Mutating an antibody Fv against the ribonuclease VapC

Target, bacterial VapC: MIHLDTSVLVDALTGPRRSARALRRAIEQGERILLSTLVVYEWLRGPRSDEELAAQEALFPRESAVAFGREEAALAATLYRAVRRPRGREIDLAVAACAITHGAQFWTLNSEDFRDVPELALFAPGGA

Starting Fv: VH: EVQLVQSGAEVKKPGASVKVSCKASGYDFTLFYMYWVRQAPGQGLEWIGEINPYNGKTNFNEKFKSRATLTVDTSTSTAYLELSSLRSEDTAVYYCAREGETEYWGQGTLVTVSS VL: DIQMTQSPSSLSASVGDRVTITCKASQNIKDYLAWFQQKPGKAPKGLIYSADSLASGVPSRFSGSGSGTDFTLTISSLQPEDFATYYCQQDKSFPWTFGQGTKVEIK

Predicted structure:
């Protein structure tokens, strides 16, 4: 089970789509892909074309997004206190909390920025 | 009320090993990284490495990687540093520190290596 | 490894003086810099993180500035309890590295 960060979703579905092959492979191998409602928010507020929105809905319908609820809020607050550098990372830590509460591996293009979150399991597509 | 209490001073001969403990209390032990620093007498601070107490994953200063072992026992909320093949230049105070927005340090453990 | 160089190595000052300690990194560390205070026989104490963020419970006379490679710790009005050794530390890359320290002594 893999929870996508916004960075991977954008990189897979927009522009040169550099992450598209790795994402397709994960889906073909039977991995369940999760998006939190926080990632959906960041995706929808961005400069997306109608085609990109349609692709996202076809692959990852918003109605299947996992909620940021009371359990995730409590964990996100603890994660905020557990890192040296919490400022500017409030949403990132909240998304990480969603991955942790669902027992999912976390897929991000910025994996080094999450090394300080003890409970977070990072996904490494293709050894990179 | 967060506390890190370290084991007592040790005297060792060259070639021996030492294991320093760091017992944590007052917080959820597995949610915060623990790291280790040493300080030779009259000298500055040197980072040894860190451990993720949730899964035991470590990162080391390459200088120590072949001789240092970091472990945790989550049932006792205790972190350990073991340093092998001791030399006289390993004489130092060894500190544990809990990483976070607020950092807490142990009181230090003097390890003396002498013939 | 990223080298951290402090200046001066030591200084003498009087109560009430403004004290400035500098720290230079061998490569760009953005704002990934912390300052620590250490008194004899005691563990280091964190003063400042992220170059300019004052740790909880640290008096407002302490301040940090800088980014990239050049950083400064300032004590605006030195107090008797501030006589100690000060270390900068980078936490951008492993291994984390410290400056050699600056000893602040009573004049």
């Amino acid at each position: 089970m893999i929870h996508l960060d916004t960075s991977v979703l954008v990189d897979a579905l927009t522009g040169p789509r550099r992450s598209a092959r790795a994402l397709r492979r994960a889906i073909e191998q039977g991995e369940r892909i999760l998006l939190s409602t926080l990632v959906v928010y960041e995706w929808l507020r961005g400069p997306r074309s109608d085609e990109e929105l349609a692709a996202q809905e076809a692959l990852f319908p918003r109605e299947s997004a996992v909620a940021f609820g009371r359990e995730e809020a409590a964990l996100a607050a603890t994660l905020y206190r557990a890192v040296r550098r919490p400022r500017g990372r409030e949403i990132d830590l909240a998304v990480a909390a969603c991955a942790i509460t669902h027992g999912a591996q976390f897929w991000t293009l910025n994996s080094e920025d999450f090394r300080d979150v003890p409970e977070l399991a990072l996904f490494a597509p293709g050894g990179a | 009320e967060v506390q890190l209490v370290q084991s007592g001073a040790e005297v060792k001969k060259p070639g021996a090993s030492v294991k320093v403990s760091c017992k944590a209390s007052g917080y959820d032990f597995t949610l915060f990284y623990m790291y280790w620093v040493r300080q030779a007498p009259g000298q500055g601070l040197e980072w040894i490495g860190e451990i993720n107490p949730y899964n035991g994953k470590t990162n080391f200063n390459e200088k120590f990687k072949s001789r240092a072992t970091l472990t945790v026992d989550t049932s006792t909320s205790t972190a350990y540093l073991e340093l092998s093949s001791l030399r006289s230049e390993d004489t130092a105070v060894y500190y544990c520190a809990r990483e976070g927005e607020t950092e807490y340090w142990g009181q230090g453990t003097l390890v003396t290596v002498s013939s | 490894d990223i080298q951290m160089t402090q200046s001066p190595s030591s200084l003498s000052a009087s109560v009430g003086d403004r004290v400035t300690i500098t720290c230079k990194a061998s490569q760009n560390i953005k704002d990934y810099l912390a300052w620590f205070q250490q008194k004899p026989g005691k563990a280091p104490k964190g003063l400042i993180y992220s170059a300019d963020s004052l740790a909880s419970g640290v008096p407002s006379r302490f301040s940090g500035s800088g980014s990239g490679t050049d950083f400064t710790l300032t004590i605006s009005s030195l107090q008797p309890e501030d006589f100690a050794t000060y270390y900068c530390q980078q936490d951008k890359s492993f291994p984390w590295t410290f400056g050699q320290g600056t000893k602040v002594e009573i004049k």

The site on VapC spans a helical stretch around T78 to A82, the following loop with R84 and R85, and another loop from R115 to E119. Antibody residues are marked VH or VL and numbered sequentially along each chain; unmarked residues are the target's. All structures and binding effects here are model predictions, not experimental findings. Each variant is built on and compared with the current lead, initially the starting Fv.

1. Problem: Determine whether predicted binding rises after VH L31->I and VH E99->P. Solution: No, it stays about flat, and neither mutation is kept. The isoleucine still touches T78 but loses E119, which gains a hydrogen bond from VH T30. The proline packs against R84 as the glutamate did, suggesting that this contact needs no charge.

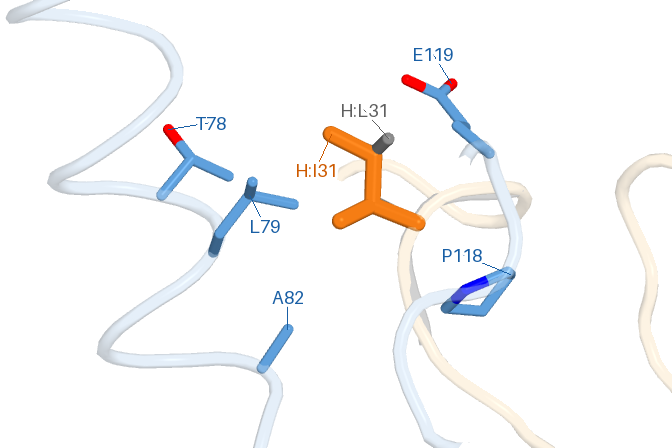
VH L31->I near T78 and E119, with the old side chain gray, the new one orange and target residues blue. Only one of the repeated predictions is pictured each time, with dashes for its possible hydrogen bonds; the text counts only contacts that most of the models share.

2. Problem: Characterise the predicted outcome of VH L31->V, VH F32->G and VL S50->N. Solution: Severely impaired binding, with no reliable bound structure. Shrinking both VH residues plausibly strips away packing against T78, R81 and A82, though the VL change also replaces a hydrogen-bond partner of R85.

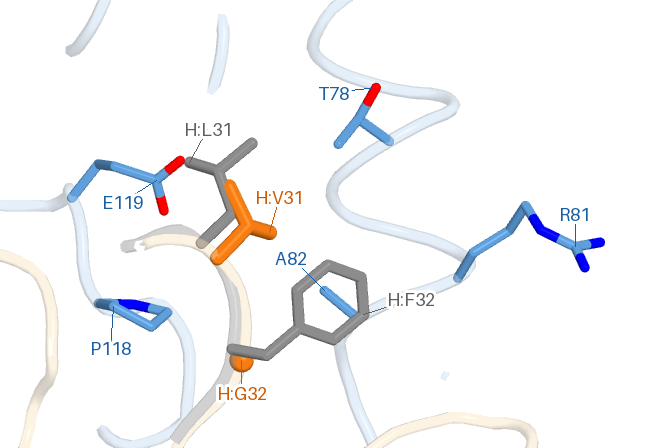
VH L31->V and VH F32->G near T78, R81, A82 and E119.

3. Problem: What is your verdict on VH L31->F, VH Y54->N and VH N55->R: a help, a hindrance or neither? Solution: A major predicted hindrance. The model cannot place this variant confidently, so the cause is uncertain. Asparagine offers less surface than the ring that lay against P118 and E119, and phenylalanine may crowd T78. VH N55 had no stable contact to lose.

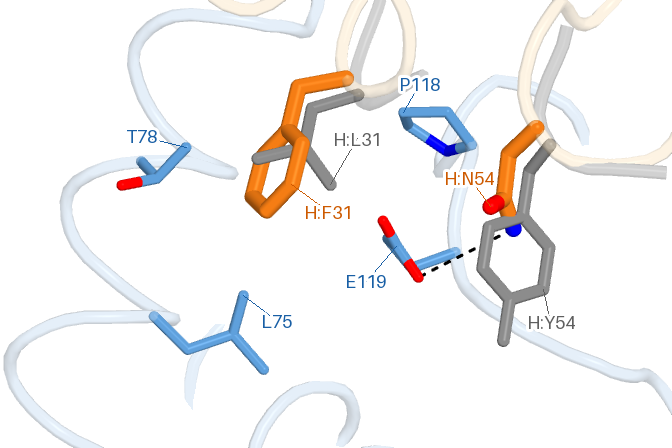
VH L31->F and VH Y54->N near L75, T78, P118 and E119.

4. Problem: Is the variant with VH L31->I and VL D31->H expected to keep, gain or lose binding? Solution: Likely to lose binding. The isoleucine again misses E119. The histidine only grazes R85, where aspartate made a salt bridge and a backbone hydrogen bond, and VL S50 loses its hydrogen bond there too. Since the isoleucine was tolerated in variant 1, the loosened hold on R85 is the likelier cause.

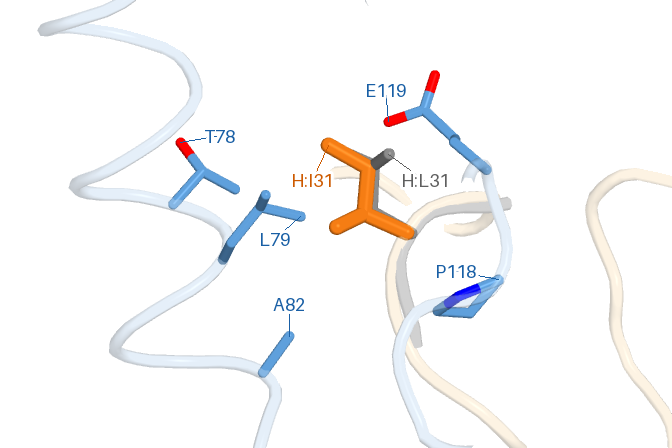
VH L31->I near T78, A82 and E119.

5. Problem: Is the Fv a worse binder than the current lead after VH E101->M and VL S50->G? Solution: No, it is predicted to bind better and becomes the current lead. Methionine preserves the backbone hydrogen bonds to R81 and V83 and the packing on R81 and P86, and also reaches Y80, whose ring plausibly suits a flexible nonpolar neighbour. Glycine gives up a hydrogen bond to R85, while VL Y32 gains one. The two mutations' shares cannot be separated.

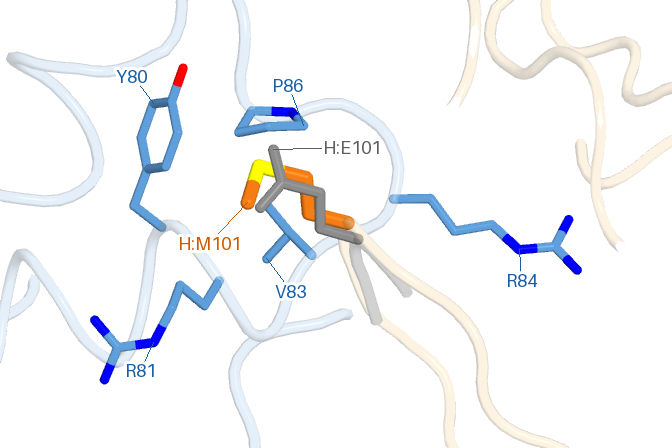
VH E101->M near Y80, R81, V83 and P86.

6. Problem: Should VH F32->G, VL Y32->F and VL D91->G be considered a gain-of-binding variant? Solution: No, it loses predicted binding heavily. The mutations respectively remove packing on the helix, a hydrogen bond to R85 and a salt bridge to R84. New salt bridges from VH E50 and VH E99 to R115 apparently cannot compensate.

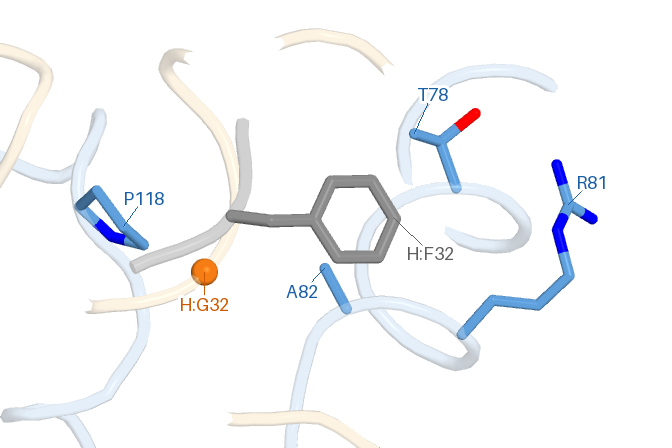
VH F32->G near T78, R81 and A82.

7. Problem: Determine whether predicted binding rises after VH Y33->D, VH G100->E and VL D91->S. Solution: No, it falls sharply, leaving no dependable docking. Aspartate puts a negative charge where tyrosine packed against acidic D116 and P118. Glutamate may not fit where glycine skirted R81 to R84, and serine cannot form the salt bridge to R84. Any of these could contribute.

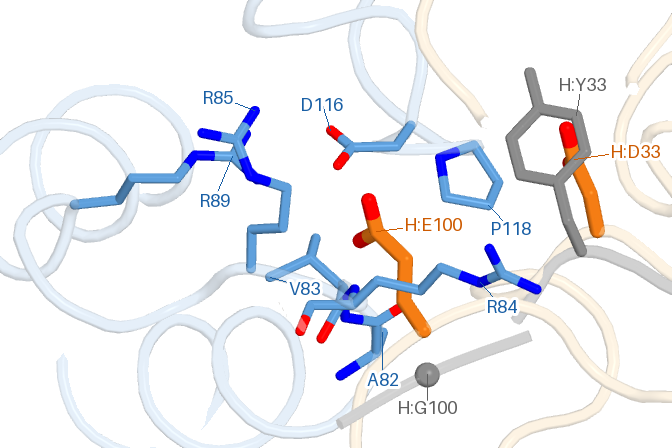
VH Y33->D and VH G100->E, laid onto the earlier design's pose, near V83, R84, D116 and P118.

8. Problem: Characterise the predicted outcome of VH M101->E, VH E103->D and VL D91->Y. Solution: Impaired binding. Restoring glutamate forfeits the Y80 contact, and tyrosine merely packs on R84 in place of a salt bridge. VL Y32 also leaves R85, although VL D52 pairs with it. VH D103 keeps its bridge to R84, making it the least likely cause.

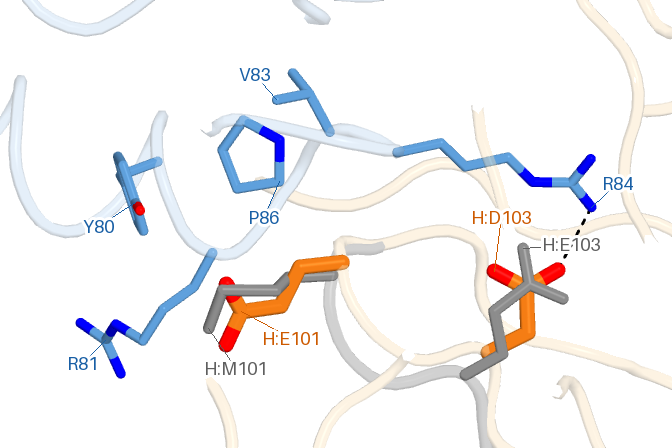
VH M101->E and VH E103->D near Y80, R81 and R84.

9. Problem: Do VH F32->M, VH N52->M and VH M101->V help, hinder or neither? Solution: They greatly hinder predicted binding, and no convincing complex emerges. The methionines replace a ring on the helix and an amide that hydrogen-bonded to the P118 backbone. Valine is probably too short to reach Y80.

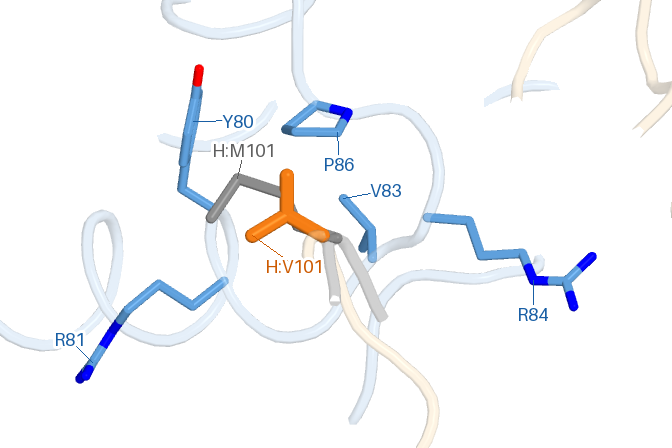
VH M101->V near Y80, R81 and P86.

10. Problem: Are VH L31->Q, VH R98->N and VL G50->D expected to keep, gain or lose binding? Solution: Likely to lose a great deal, with the bound position unresolved. Polar glutamine may suit the leucine's site against L75 and T78 poorly. The other two residues only brushed R81 and R85, so their contacts explain little.

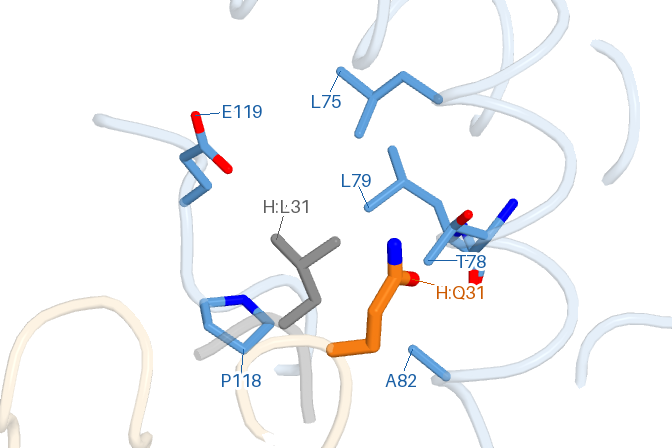
VH L31->Q, laid onto the earlier design's pose, near L75, T78 and E119.

11. Problem: Is the Fv a worse binder than the current lead after VH L31->F and VH Y35->W? Solution: Yes, it is predicted to bind far worse and finds no trustworthy fit. Both side chains grow, possibly beyond the available room by L75, T78 and R84. Tryptophan also lacks the hydroxyl that can hydrogen-bond to R84.

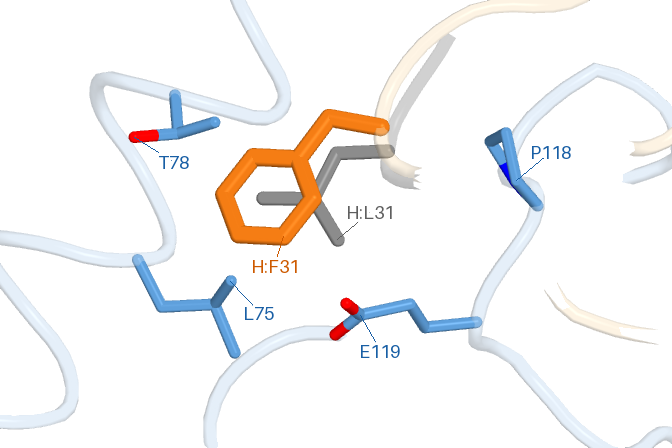
VH L31->F near L75, T78 and E119.

12. Problem: Should VH Y33->M with VH E99->T be considered a gain-of-binding variant? Solution: Yes, it gains predicted binding, and both mutations enter the current lead. Methionine keeps the packing on D116 and P118 without tyrosine's hydrogen bond to the R115 backbone. Threonine lies only lightly against A82 and R84. VH T30 gains a hydrogen bond to E119 while VH F32 loses R81, so the contacts do not clearly explain the gain.

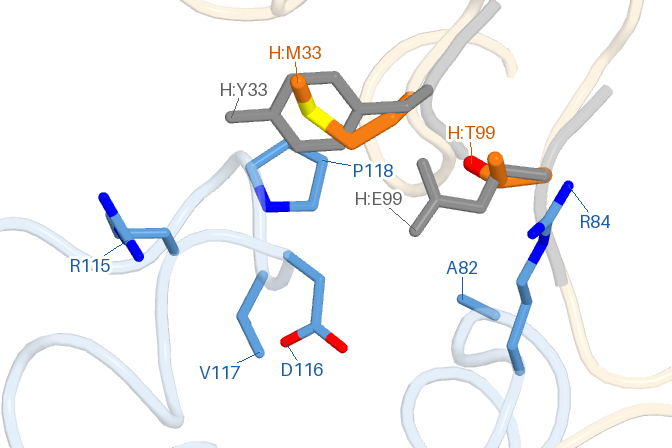
VH Y33->M and VH E99->T near R84, R115, D116 and P118.

13. Problem: Determine whether predicted binding rises after VH N52->L and VL D31->Y. Solution: No, it falls steeply. Leucine still packs on P118 but cannot hydrogen-bond to its backbone, and tyrosine abandons the salt bridge to R85. Several contacts with L75, T78 and E119 also slip. Bulk seems a poor substitute for these polar links.

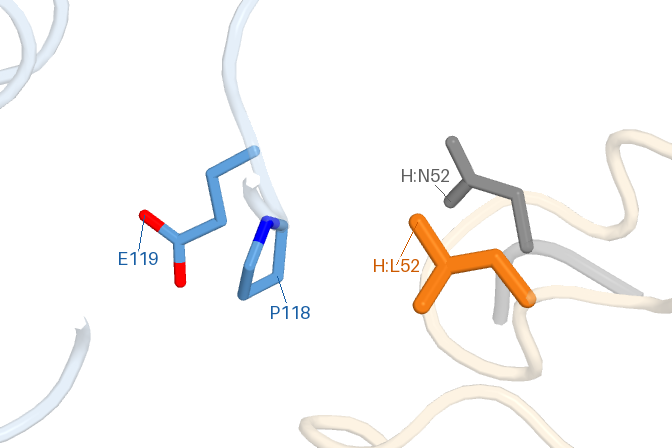
VH N52->L near P118 and E119.

14. Problem: Characterise the predicted outcome of VH M101->W and VH E103->W. Solution: Greatly impaired binding, with no credible placement. One rigid ring system replaces the pliable methionine by Y80 and R81, and the other removes an acidic partner of R84. Crowding and lost charge are both plausible causes.

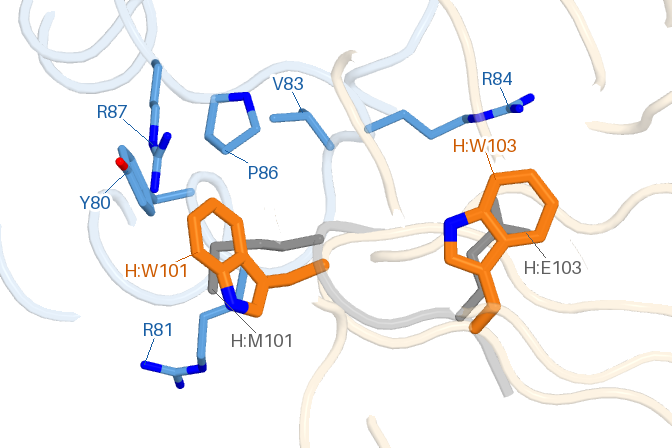
VH M101->W and VH E103->W near Y80, R81, R84 and P86.

15. Problem: What is your verdict on VH T30->L and VH Y35->R: a help, a hindrance or neither? Solution: A predicted hindrance. Hydrogen bonds to E119 and R84 both disappear, as does packing on L75 and T78. The leucine only skims P118, and the arginine makes no lasting contact, perhaps repelled by R84.

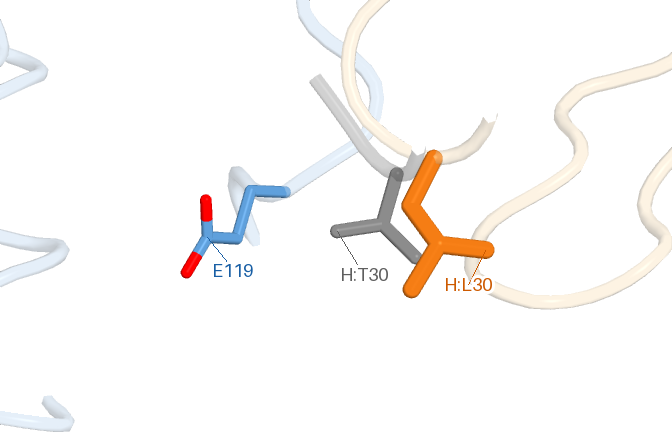
VH T30->L near E119.

16. Problem: Are VH T102->L and VL D91->P expected to keep, gain or lose binding? Solution: Likely to lose binding by a wide margin. Leucine, like threonine, hardly meets R81. Proline removes the salt bridge to R84, and VL W96 stops packing there. Every variant replacing VL D91 fares worse, which suggests its charge matters, although it never changes alone.

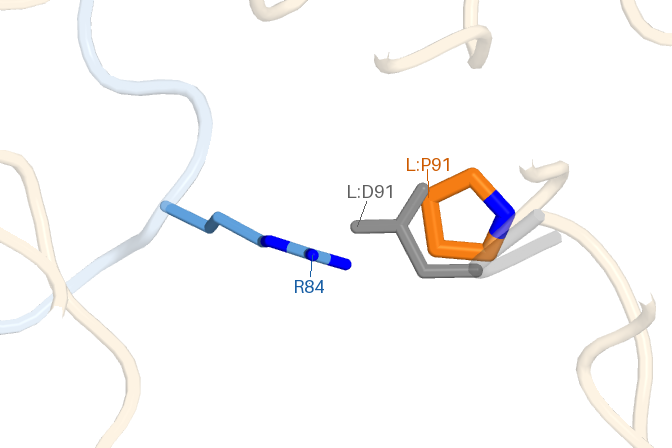
VL D91->P near R84.

17. Problem: Is the Fv a worse binder than the current lead after VH N55->S, VH E103->D and VL F94->L? Solution: No, it is predicted to bind better, and all three mutations are kept. Serine makes no stable contact, like asparagine before it, and the shorter acid still bridges to R84. Leucine packs against R115, which phenylalanine did not steadily touch in the preceding lead. VH E50 regains a salt bridge to R115 and VH P53 meets P118, so a closer fit to this loop may explain the gain.

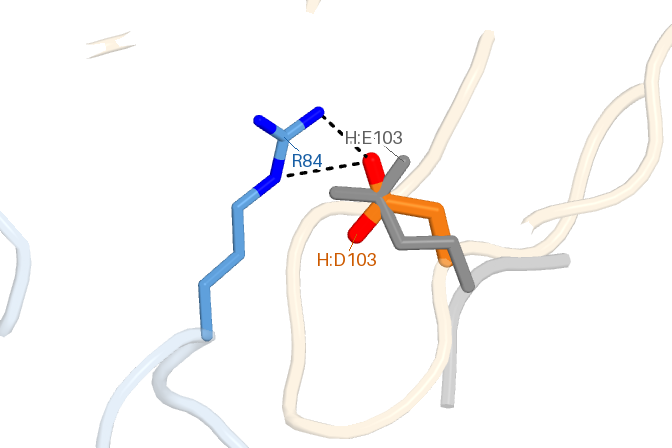
VH E103->D near R84.

The best design combines variants 5, 12 and 17. It is predicted to bind far better than the starting Fv, with moderate confidence in the modelled interface.

Final Fv: VH: EVQLVQSGAEVKKPGASVKVSCKASGYDFTLFMMYWVRQAPGQGLEWIGEINPYSGKTNFNEKFKSRATLTVDTSTSTAYLELSSLRSEDTAVYYCARTGMTDYWGQGTLVTVSS VL: DIQMTQSPSSLSASVGDRVTITCKASQNIKDYLAWFQQKPGKAPKGLIYGADSLASGVPSRFSGSGSGTDFTLTISSLQPEDFATYYCQQDKSLPWTFGQGTKVEIK

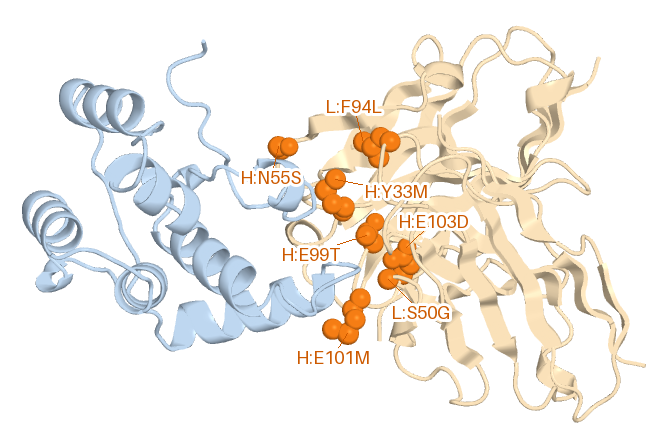
The final complex, with the target pale blue, the Fv pale orange and side chains differing from the start as orange spheres.

What does VapC want from a binder? The predictions favor acids facing its arginines: VL D91 and an acid at VH 103 for R84, VL D31 for R85, and VH E50 for R115. R84 also takes hydrogen bonds from VH Y35 and VL Q89, and packing from VL Y49 and VL W96, while VL Y32 holds R85.

Along the helix, the favored side chains are nonpolar: VH L31, VH F32 and a flexible VH M101, whose backbone pairs with R81 and V83. The second loop suits packing from VH M33, VH Y54 and VL L94, with hydrogen bonds from VH N52 and VH T30.

The predictions argue against removing the acids at VL 31, VL 91 or VH 103, losing the hydrogen bonds of VH Y35 or VH N52, cutting VH F32 down to glycine, or adding large rings at VH 31 or VH 101. Because every variant combines mutations, these preferences for single positions remain inferences.